# Shaping a minibinder for FlgN, one mutation at a time

The target is a FlgN family flagellar biosynthesis protein from Moellerella wisconsensis, or possibly one domain of it. The binding site is a long, mostly helical surface that mixes hydrophobic and polar side chains, with a loop near one end.

Target sequence: MNNDFLSFHQSLTEDLGQLEAVLLQENTLLSQAHLTPSSLQSIAEKKRRLIETIQYRLKQAQLIPTDSSSKETIIKQQLQNKLTRLQTTNHHNGLLLEARMMLNQYKLDFLAPHYLPEYYGEQGYTQPLIHKRYESKV

The starting design is an 83-residue minibinder that meets this site mainly through two helices.

Starting binder: DDDDDLDDDELEKEEKQLEKILKKAKKAFKENAKKLKKAKKGKPKKRSPPFLKYFPSEALFDQLIIIVVEFLLKRLREKKKKN

Predicted starting complex, target first:
């Protein structure tokens, strides 16, 4: 009975460990001077797959009875610590991504201010100047 | 009992820690959802910037944290009721 929760905890801990590894890979990519969009897309796909796997495990875990075993409470503390660490890393990665998006947008605004108000931010690469918009004149 | 037992004060501390994690995740999720909506409305659909594809993965992460923490809170609160 309670062995199902311990098995769930072990699986969740492994999946969260894999998710942390992916977030650290993302941090490395976002910190590099030359960022490849395909590398970020690969990271996003890895995150999505892991997230879907964990969501499925949580659905199955809803069927596990709650009982009075005090070991479940200790296991939750270990999970809380890992979740907090993941939140911090993911938040930092989000800030790095936003900084790159803002930098690319500022470069576009400097080169063509008010010229094309409907511009896409097509500058996701480390070489933003090579992806000028069709109507853009420097 | 052993190292595994928690009294009512320790259960309350754990619940508050989980609620803090949940509050932070819900706030981040709402902020990322707003960013995604704004990006979609402000741009033609013809060519999405490559990095816009990565905003959904941040929102998905926050949603996962919410679901995991809500699961843990539900089990903790059920345990508190039995005590």
């Amino acid at each position: 009975m309670n062995n199902d929760f311990l098995s769930f905890h072990q699986s969740l801990t492994e999946d969260l460990g894999q998710l942390e590894a992916v977030l650290l890979q993302e941090n490395t990519l976002l910190s590099q001077a030359h960022l490849t969009p395909s590398s970020l897309q690969s990271i996003a796909e890895k995150k999505r797959r892991l997230i879907e796997t964990i969501q499925y495990r949580l659905k199955q875990a809803q069927l596990i009875p709650t009982d009075s075993s005090s070991k479940e409470t200790i296991i939750k503390q270990q999970l809380q610590n890992k979740l907090t660490r993941l939140q911090t890393t993911n938040h930092h990665n989000g800030l790095l991504l936003e900084a790159r998006m803002m930098l690319n947008q500022y470069k576009l605004d400097f080169l063509a201010p008010h010229y094309l108000p409907e511009y896409y931010g097509e500058q996701g690469y480390t070489q933003p100047l090579i992806h000028k918009r069709y109507e853009s004149k420097v | 009992d052993d190292d595994d037992d928690l009294d009512d004060d320790e259960l309350e501390k754990e619940e508050k820690q989980l609620e803090k994690i949940l509050k932070k995740a819900k706030k981040a999720f709402k902020e990322n959802a707003k960013k995604l909506k704004k990006a979609k409305k402000g741009k033609p659909k013809k060519r999405s910037p490559p990095f816009l594809k990565y905003f959904p993965s941040e929102a998905l992460f926050d949603q996962l944290i919410i679901i995991v923490v809500e699961f843990l809170l539900k089990r903790l609160r059920e345990k508190k009721k039995k005590n």

Structures and binding effects here are a model's presumably reasonable predictions, and none has been measured. Each mutant is built on, and compared with, the best design so far, called the incumbent.

## 1. p.Asp4Gln

Binder Asp4, at the start of helix 1, only grazes target Ser70 and Lys71. Predicted engagement of the target persists essentially unchanged with p.Asp4Gln, so the starting design remains the incumbent. Gln4 finds no lasting partner, which suggests that a charge at this fringe position matters little.

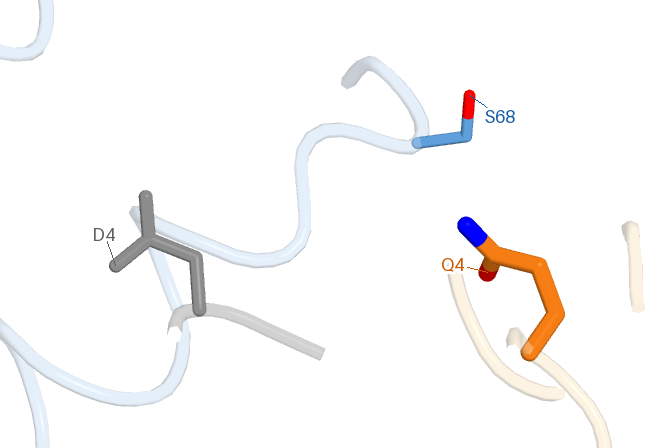
Close-up of p.Asp4Gln near target Ser68, with the old binder laid onto the new pose: old side chain gray, new one orange, target residues blue. Only one of the repeated predictions is pictured each time, with dashes for its possible hydrogen bonds; only those that persist from model to model count as bonds in the text.

## 2. p.Lys43Glu

Binder Lys43 sits in the loop between the helices and makes no consistent contact with the target. Carrying p.Lys43Glu, the binder forms a modelled interaction that roughly matches the incumbent's, and the mutation is set aside.

Glu43 is just as detached, probably explaining why the charge reversal is tolerated. Elsewhere, binder Lys82 loses its hydrogen bond to the backbone of target Thr66.

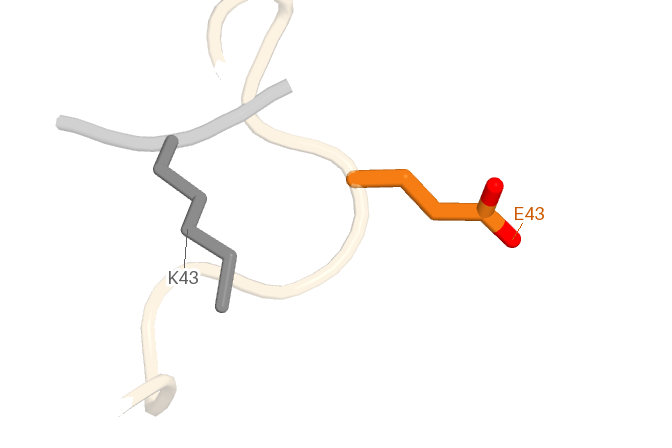
Close-up of p.Lys43Glu, with the old binder laid onto the new pose and no target residue near enough to draw.

## 3. p.Glu14Leu

Binder Glu14, in helix 1, rests against target Lys76 and Gln80. Here's what p.Glu14Leu does to this binder: it raises predicted affinity, and the mutant becomes the incumbent.

Leu14 keeps both neighbors and adds target Gln77. Binder Leu11 also settles against target Thr73, while binder Lys35 loses its packing with target Glu98. Lysine and glutamine have hydrocarbon stems beneath their polar tips, and leucine can likely cover these without the cost of stripping water from a carboxylate.

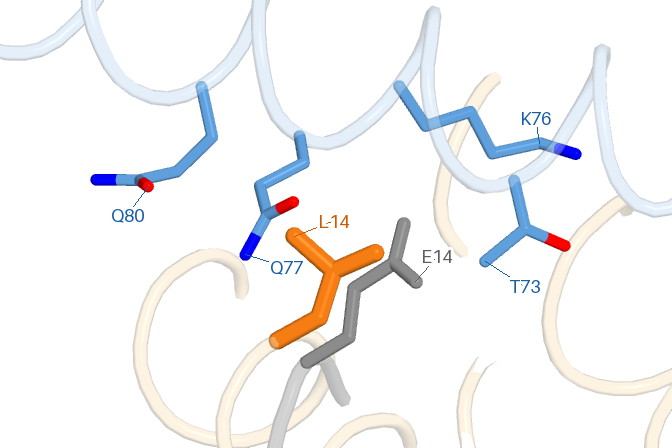
Close-up of p.Glu14Leu with target Thr73, Lys76, Gln77 and Gln80.

## 4. p.Lys79Gln

In the incumbent, binder Lys79, late in helix 2, merely brushes target Ser68, Ser69, Ser70 and Thr73. The predicted binding verdict for p.Lys79Gln: improved. This mutant takes over, carrying Leu14 with it.

Gln79 lies against target Ser68 and hydrogen bonds to its backbone, as well as to target Thr73 and Lys76. Binder Ile21 gains contact with target Thr84, while binder Asp5 lets go of target Ser70. A neutral amide can both donate and accept hydrogen bonds, which plausibly suits this polar spot better than a positive charge beside target Lys76.

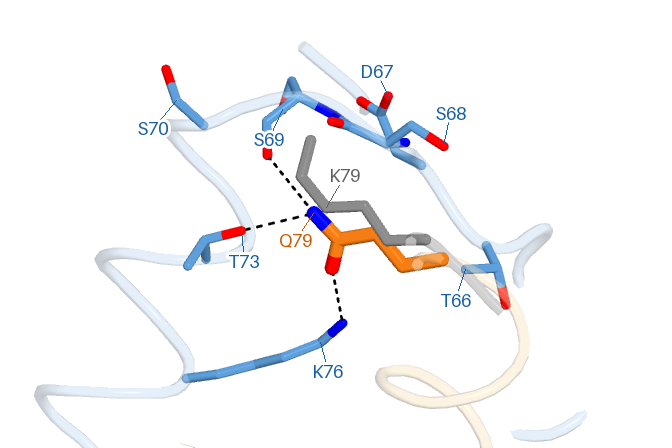
Close-up of p.Lys79Gln with target residues including Ser68, Ser69, Ser70, Thr73 and Lys76.

## 5. p.Leu72Gly

Binder Leu72, in helix 2, leans on target Leu79. In the prediction, p.Leu72Gly strongly disfavors binding, and it is discarded.

The model can no longer place the binder with confidence, so new contacts cannot be trusted. Glycine removes the hydrophobic side chain and also tends to destabilize helices, and either effect could be responsible.

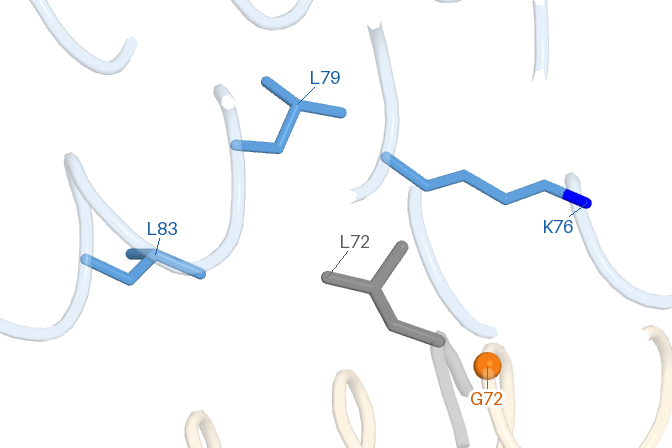
Close-up of p.Leu72Gly with target Lys76, Leu79 and Leu83.

## 6. p.Arg75Tyr

Binder Arg75, in helix 2, touches target Phe5, hydrogen bonds to the backbone of target Ile64 and Pro65, and forms a salt bridge with target Glu72. It also sits near the like charge of target Lys76. Here's my read on p.Arg75Tyr: probably a large loss in predicted affinity. The incumbent stays.

Tyr75 contacts target Phe5 and Thr66, but the hydrogen bonds and salt bridge disappear. The binder also moves on the target, with helix 1 trading contacts at target Lys76 and Thr84 for one at Gln87. Arginine's charged, multi-donor tip appears to anchor this end in a way tyrosine cannot.

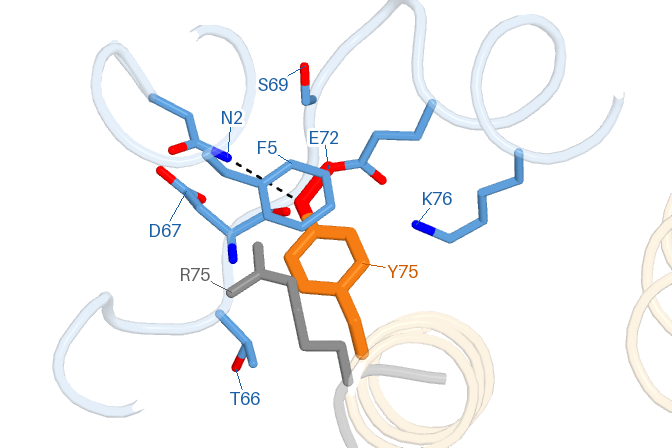
Close-up of p.Arg75Tyr with target residues including Phe5, Thr66, Glu72 and Lys76.

## 7. p.Lys24His

Binder Lys24, in helix 1, lies against target Gln87. With p.Lys24His, computed engagement of the target holds about level, and the incumbent is retained. His24 only skims Gln87, so the original contact probably contributes little.

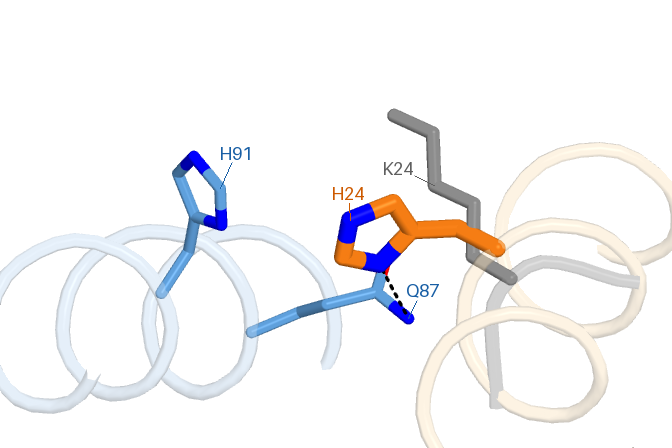
Close-up of p.Lys24His with target Gln87 and His91.

## 8. p.Tyr54Phe

Binder Tyr54, early in helix 2, hydrogen bonds to target Glu26 and Lys47 and nestles against Glu26, Leu40, Ala44 and Leu97. Carrying p.Tyr54Phe, the binder is expected to interact about as strongly as the incumbent, which keeps its place.

Without the hydroxyl, the hydrogen bonds go. The ring stays with target Leu40, Ala44 and Leu97 and reaches Pro37 and Gln41, while binder Pro50, Phe51 and Leu52 pick up contacts. The added packing may offset the lost bonds.

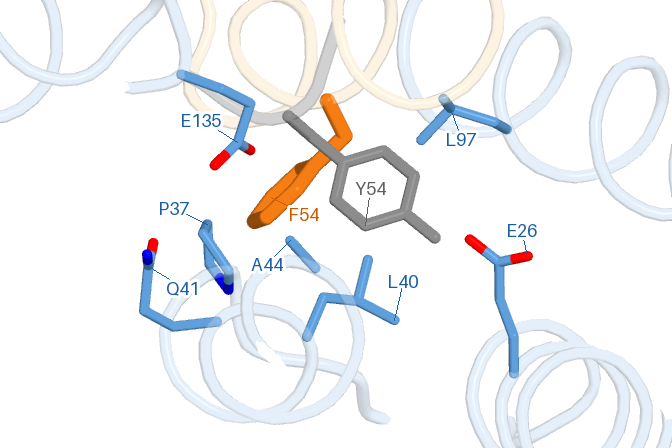
Close-up of p.Tyr54Phe with target residues including Glu26, Pro37, Leu40, Gln41, Ala44 and Leu97.

## 9. p.Leu76Phe

Binder Leu76, in helix 2, has only glancing contact with target Lys76. What p.Leu76Phe does to this binder is lower its predicted affinity, so it is dropped.

Phe76 makes the same marginal contact, leaving the loss unexplained by the interface. The larger ring might fit poorly within the binder itself, but that is a guess.

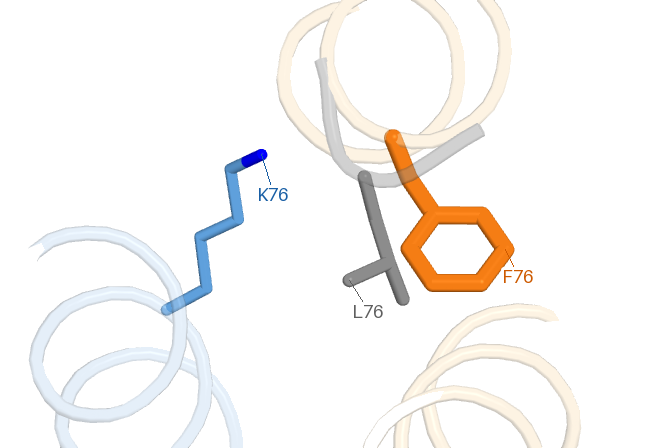
Close-up of binder p.Leu76Phe with target Lys76.

## 10. p.Leu64Ile

Binder Leu64, midway along helix 2, sits against target Ile51 and Ile54. The computed verdict on binding for p.Leu64Ile: steady, with no change of incumbent.

Ile64 keeps target Ile51 and exchanges Ile54 for Leu19. Binder Leu60 and Ile21 gain contacts, while losses include the salt bridge from binder Glu58 to target Lys47 and the bond from binder Gln79 to the backbone of target Ser68. This hydrophobic patch seems to accept either isomer, with the rearrangements roughly cancelling.

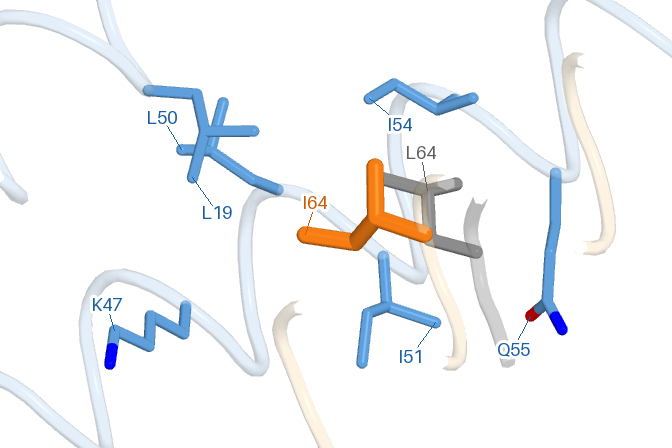
Close-up of p.Leu64Ile with target residues including Leu19, Ile51 and Ile54.

## 11. p.Tyr54Met

Binder Tyr54 again starts out hydrogen bonded to target Glu26 and Lys47, its ring beside Leu40, Ala44 and Leu97. The p.Tyr54Met mutation has a roughly neutral influence on modelled binding and is not carried forward.

Met54 preserves the packing without the hydrogen bonds, and binder Ser57 now bonds to target Lys47. Together with the phenylalanine mutant, this suggests that a sizeable hydrophobic side chain is enough here, with ring and hydroxyl both optional.

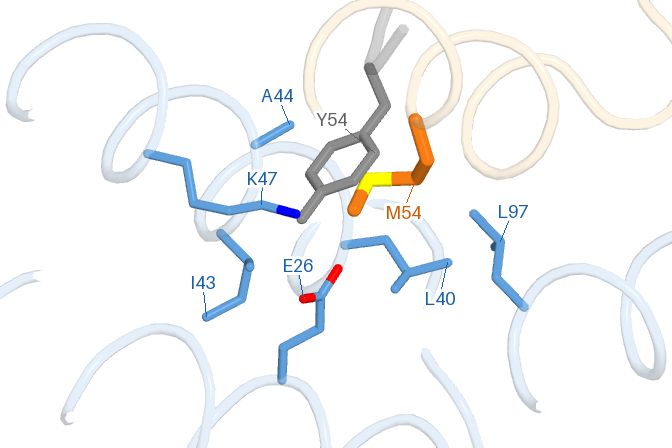
Close-up of p.Tyr54Met with target Glu26, Leu40, Ile43, Ala44, Lys47 and Leu97.

## 12. p.Phe71Trp

Binder Phe71, in helix 2, is cradled by target Phe8, Leu58, Ala61 and Gln62. My read on p.Phe71Trp: probably no real difference in predicted affinity, so Phe71 stays.

Trp71 swaps target Gln62 for Phe5 and keeps the rest, while binder Gln79 loses its bond to the backbone of target Ser68. There is apparently room for a larger aromatic, but no net reward.

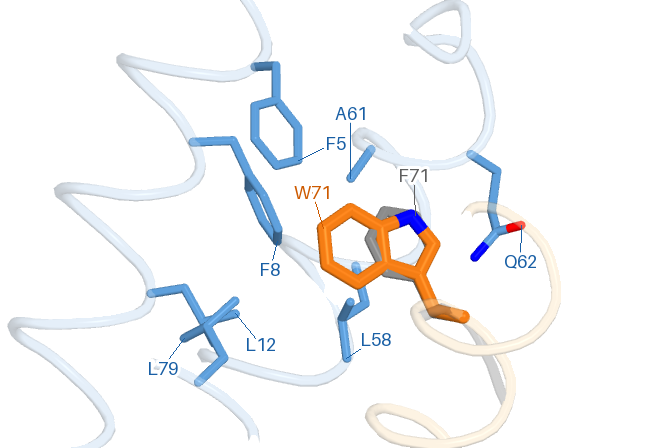
Close-up of p.Phe71Trp with target residues including Phe5, Phe8, Leu58, Ala61 and Gln62.

## 13. p.Lys45Arg

Binder Lys45, in the loop, has no regular partner on the target. Modelled engagement by the p.Lys45Arg mutant is much the same, and the incumbent stands. Arg45 keeps the charge and also stays clear of the target, so there is presumably little for binding to respond to.

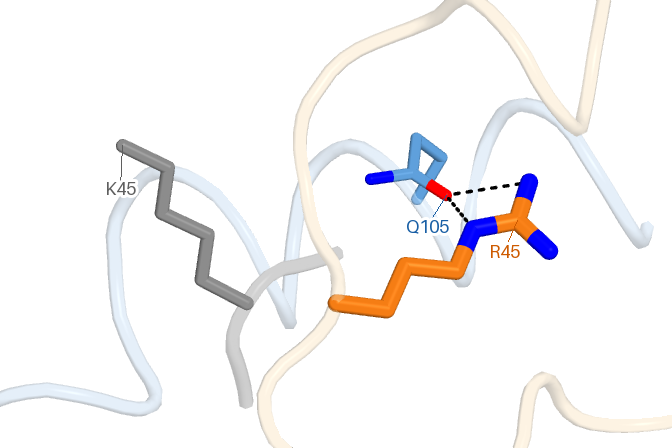
Close-up of p.Lys45Arg near target Gln105, with the old binder laid onto the new pose.

## 14. p.Gln17Lys

Binder Gln17, in helix 1, rests on target Gln80. Carrying p.Gln17Lys, the binder forms a predicted interaction on a par with the incumbent's, and the mutation is not adopted. Lys17 makes the same contact, which likely depends more on the side chain's stem than on its tip.

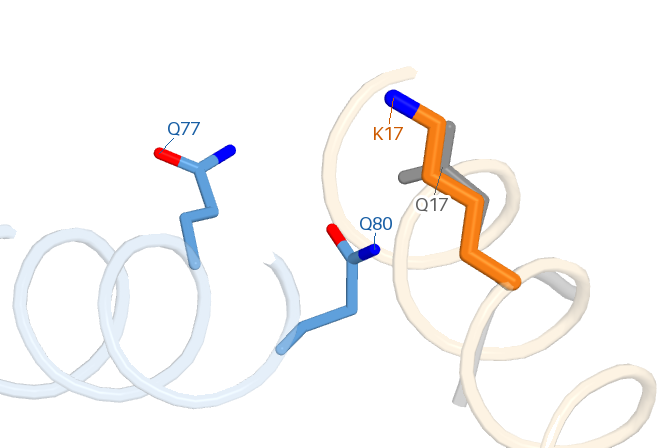
Close-up of p.Gln17Lys with target Gln77 and Gln80.

## 15. p.Phe61Glu

Binder Phe61, in helix 2, is surrounded by target Leu19, Leu23, Leu86, Gln87 and Asn90. Here's what p.Phe61Glu does: it sharply lowers predicted affinity, and the mutant is rejected.

No reliable arrangement of the complex emerges. The likely cause is that a leucine-lined pocket loses its aromatic occupant and is offered a carboxylate, which is costly to bury.

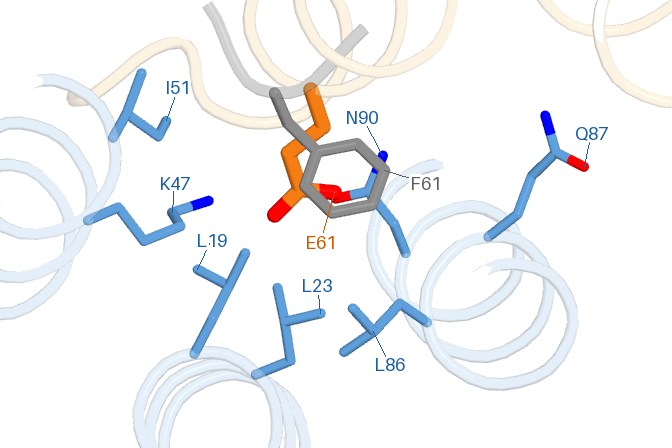
Close-up of p.Phe61Glu, with the mutant laid onto the earlier design's pose, among target residues including Leu19, Leu23, Leu86, Gln87 and Asn90.

## 16. p.Ile67Leu

Binder Ile67, in helix 2, contacts target Gln55 and Leu58. The predicted binding verdict for p.Ile67Leu: about even, so the incumbent carries on. Leu67 keeps Gln55 but slips away from Leu58, suggesting that this position does not need an exact fit.

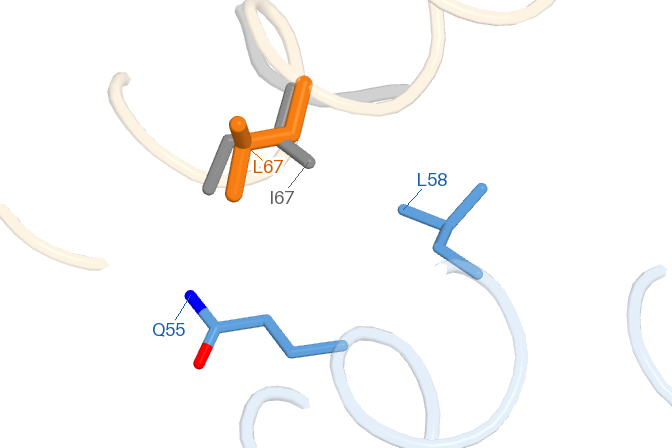
Close-up of p.Ile67Leu with target Gln55 and Leu58.

## 17. p.Lys82Met

Binder Lys82, at the end of helix 2, lightly touches target Thr66 and Ser68. The p.Lys82Met mutation has little influence on computed binding and is left out. Met82 settles more closely against both residues, but covering this small polar patch seems to earn little.

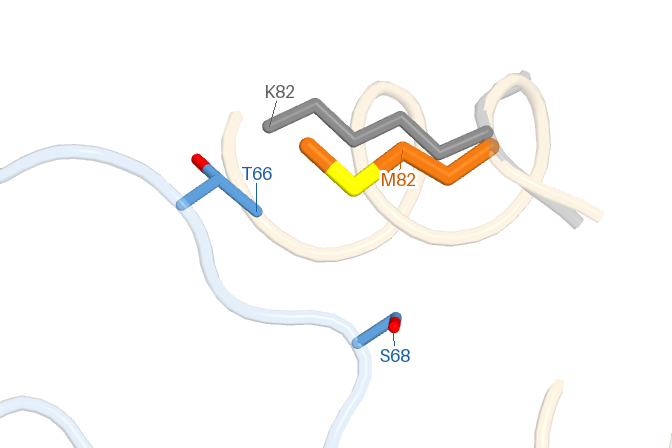
Close-up of p.Lys82Met with target Thr66 and Ser68.

## What this target wants from a binder

The best design overall is p.Glu14Leu + p.Lys79Gln. It has a confidently modelled interface and is predicted to bind better than the starting design.

Final binder: DDDDDLDDDELEKLEKQLEKILKKAKKAFKENAKKLKKAKKGKPKKRSPPFLKYFPSEALFDQLIIIVVEFLLKRLREQKKKN

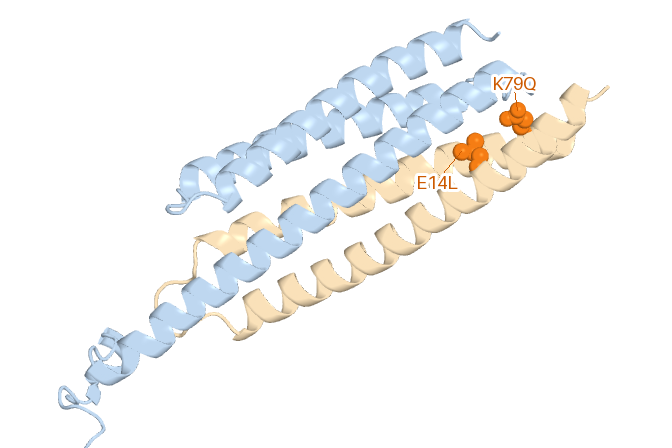
The final complex, with the target pale blue, the binder pale orange, and the side chains from p.Glu14Leu + p.Lys79Gln as orange spheres.

The predictions favor a hydrophobic face along binder helix 2. They support keeping Phe61 in the pocket formed by target Leu19, Leu23 and Leu86, and Leu72 against target Leu79. Nearby binder positions allow more choice: Tyr, Phe or Met at 54, Leu or Ile at 64 and 67, and Phe or Trp at 71. Binder Phe51, Phe55 and Val68 also make hydrophobic contacts, though they remain untested.

Near the target's loop, the predictions favor specific polar partners. Binder Arg75 reaches the loop's backbone and target Glu72, while binder Gln79 bonds to target Ser68, Thr73 and Lys76. On helix 1, they prefer leucine to glutamate at position 14, over the stems of target Lys76, Gln77 and Gln80.

The substitutions to avoid, by these predictions, are glutamate at binder position 61, glycine at 72, tyrosine at 75 and, less severely, phenylalanine at 76. Those tried at the peripheral positions 4, 17, 24, 43, 45 and 82 make little predicted difference.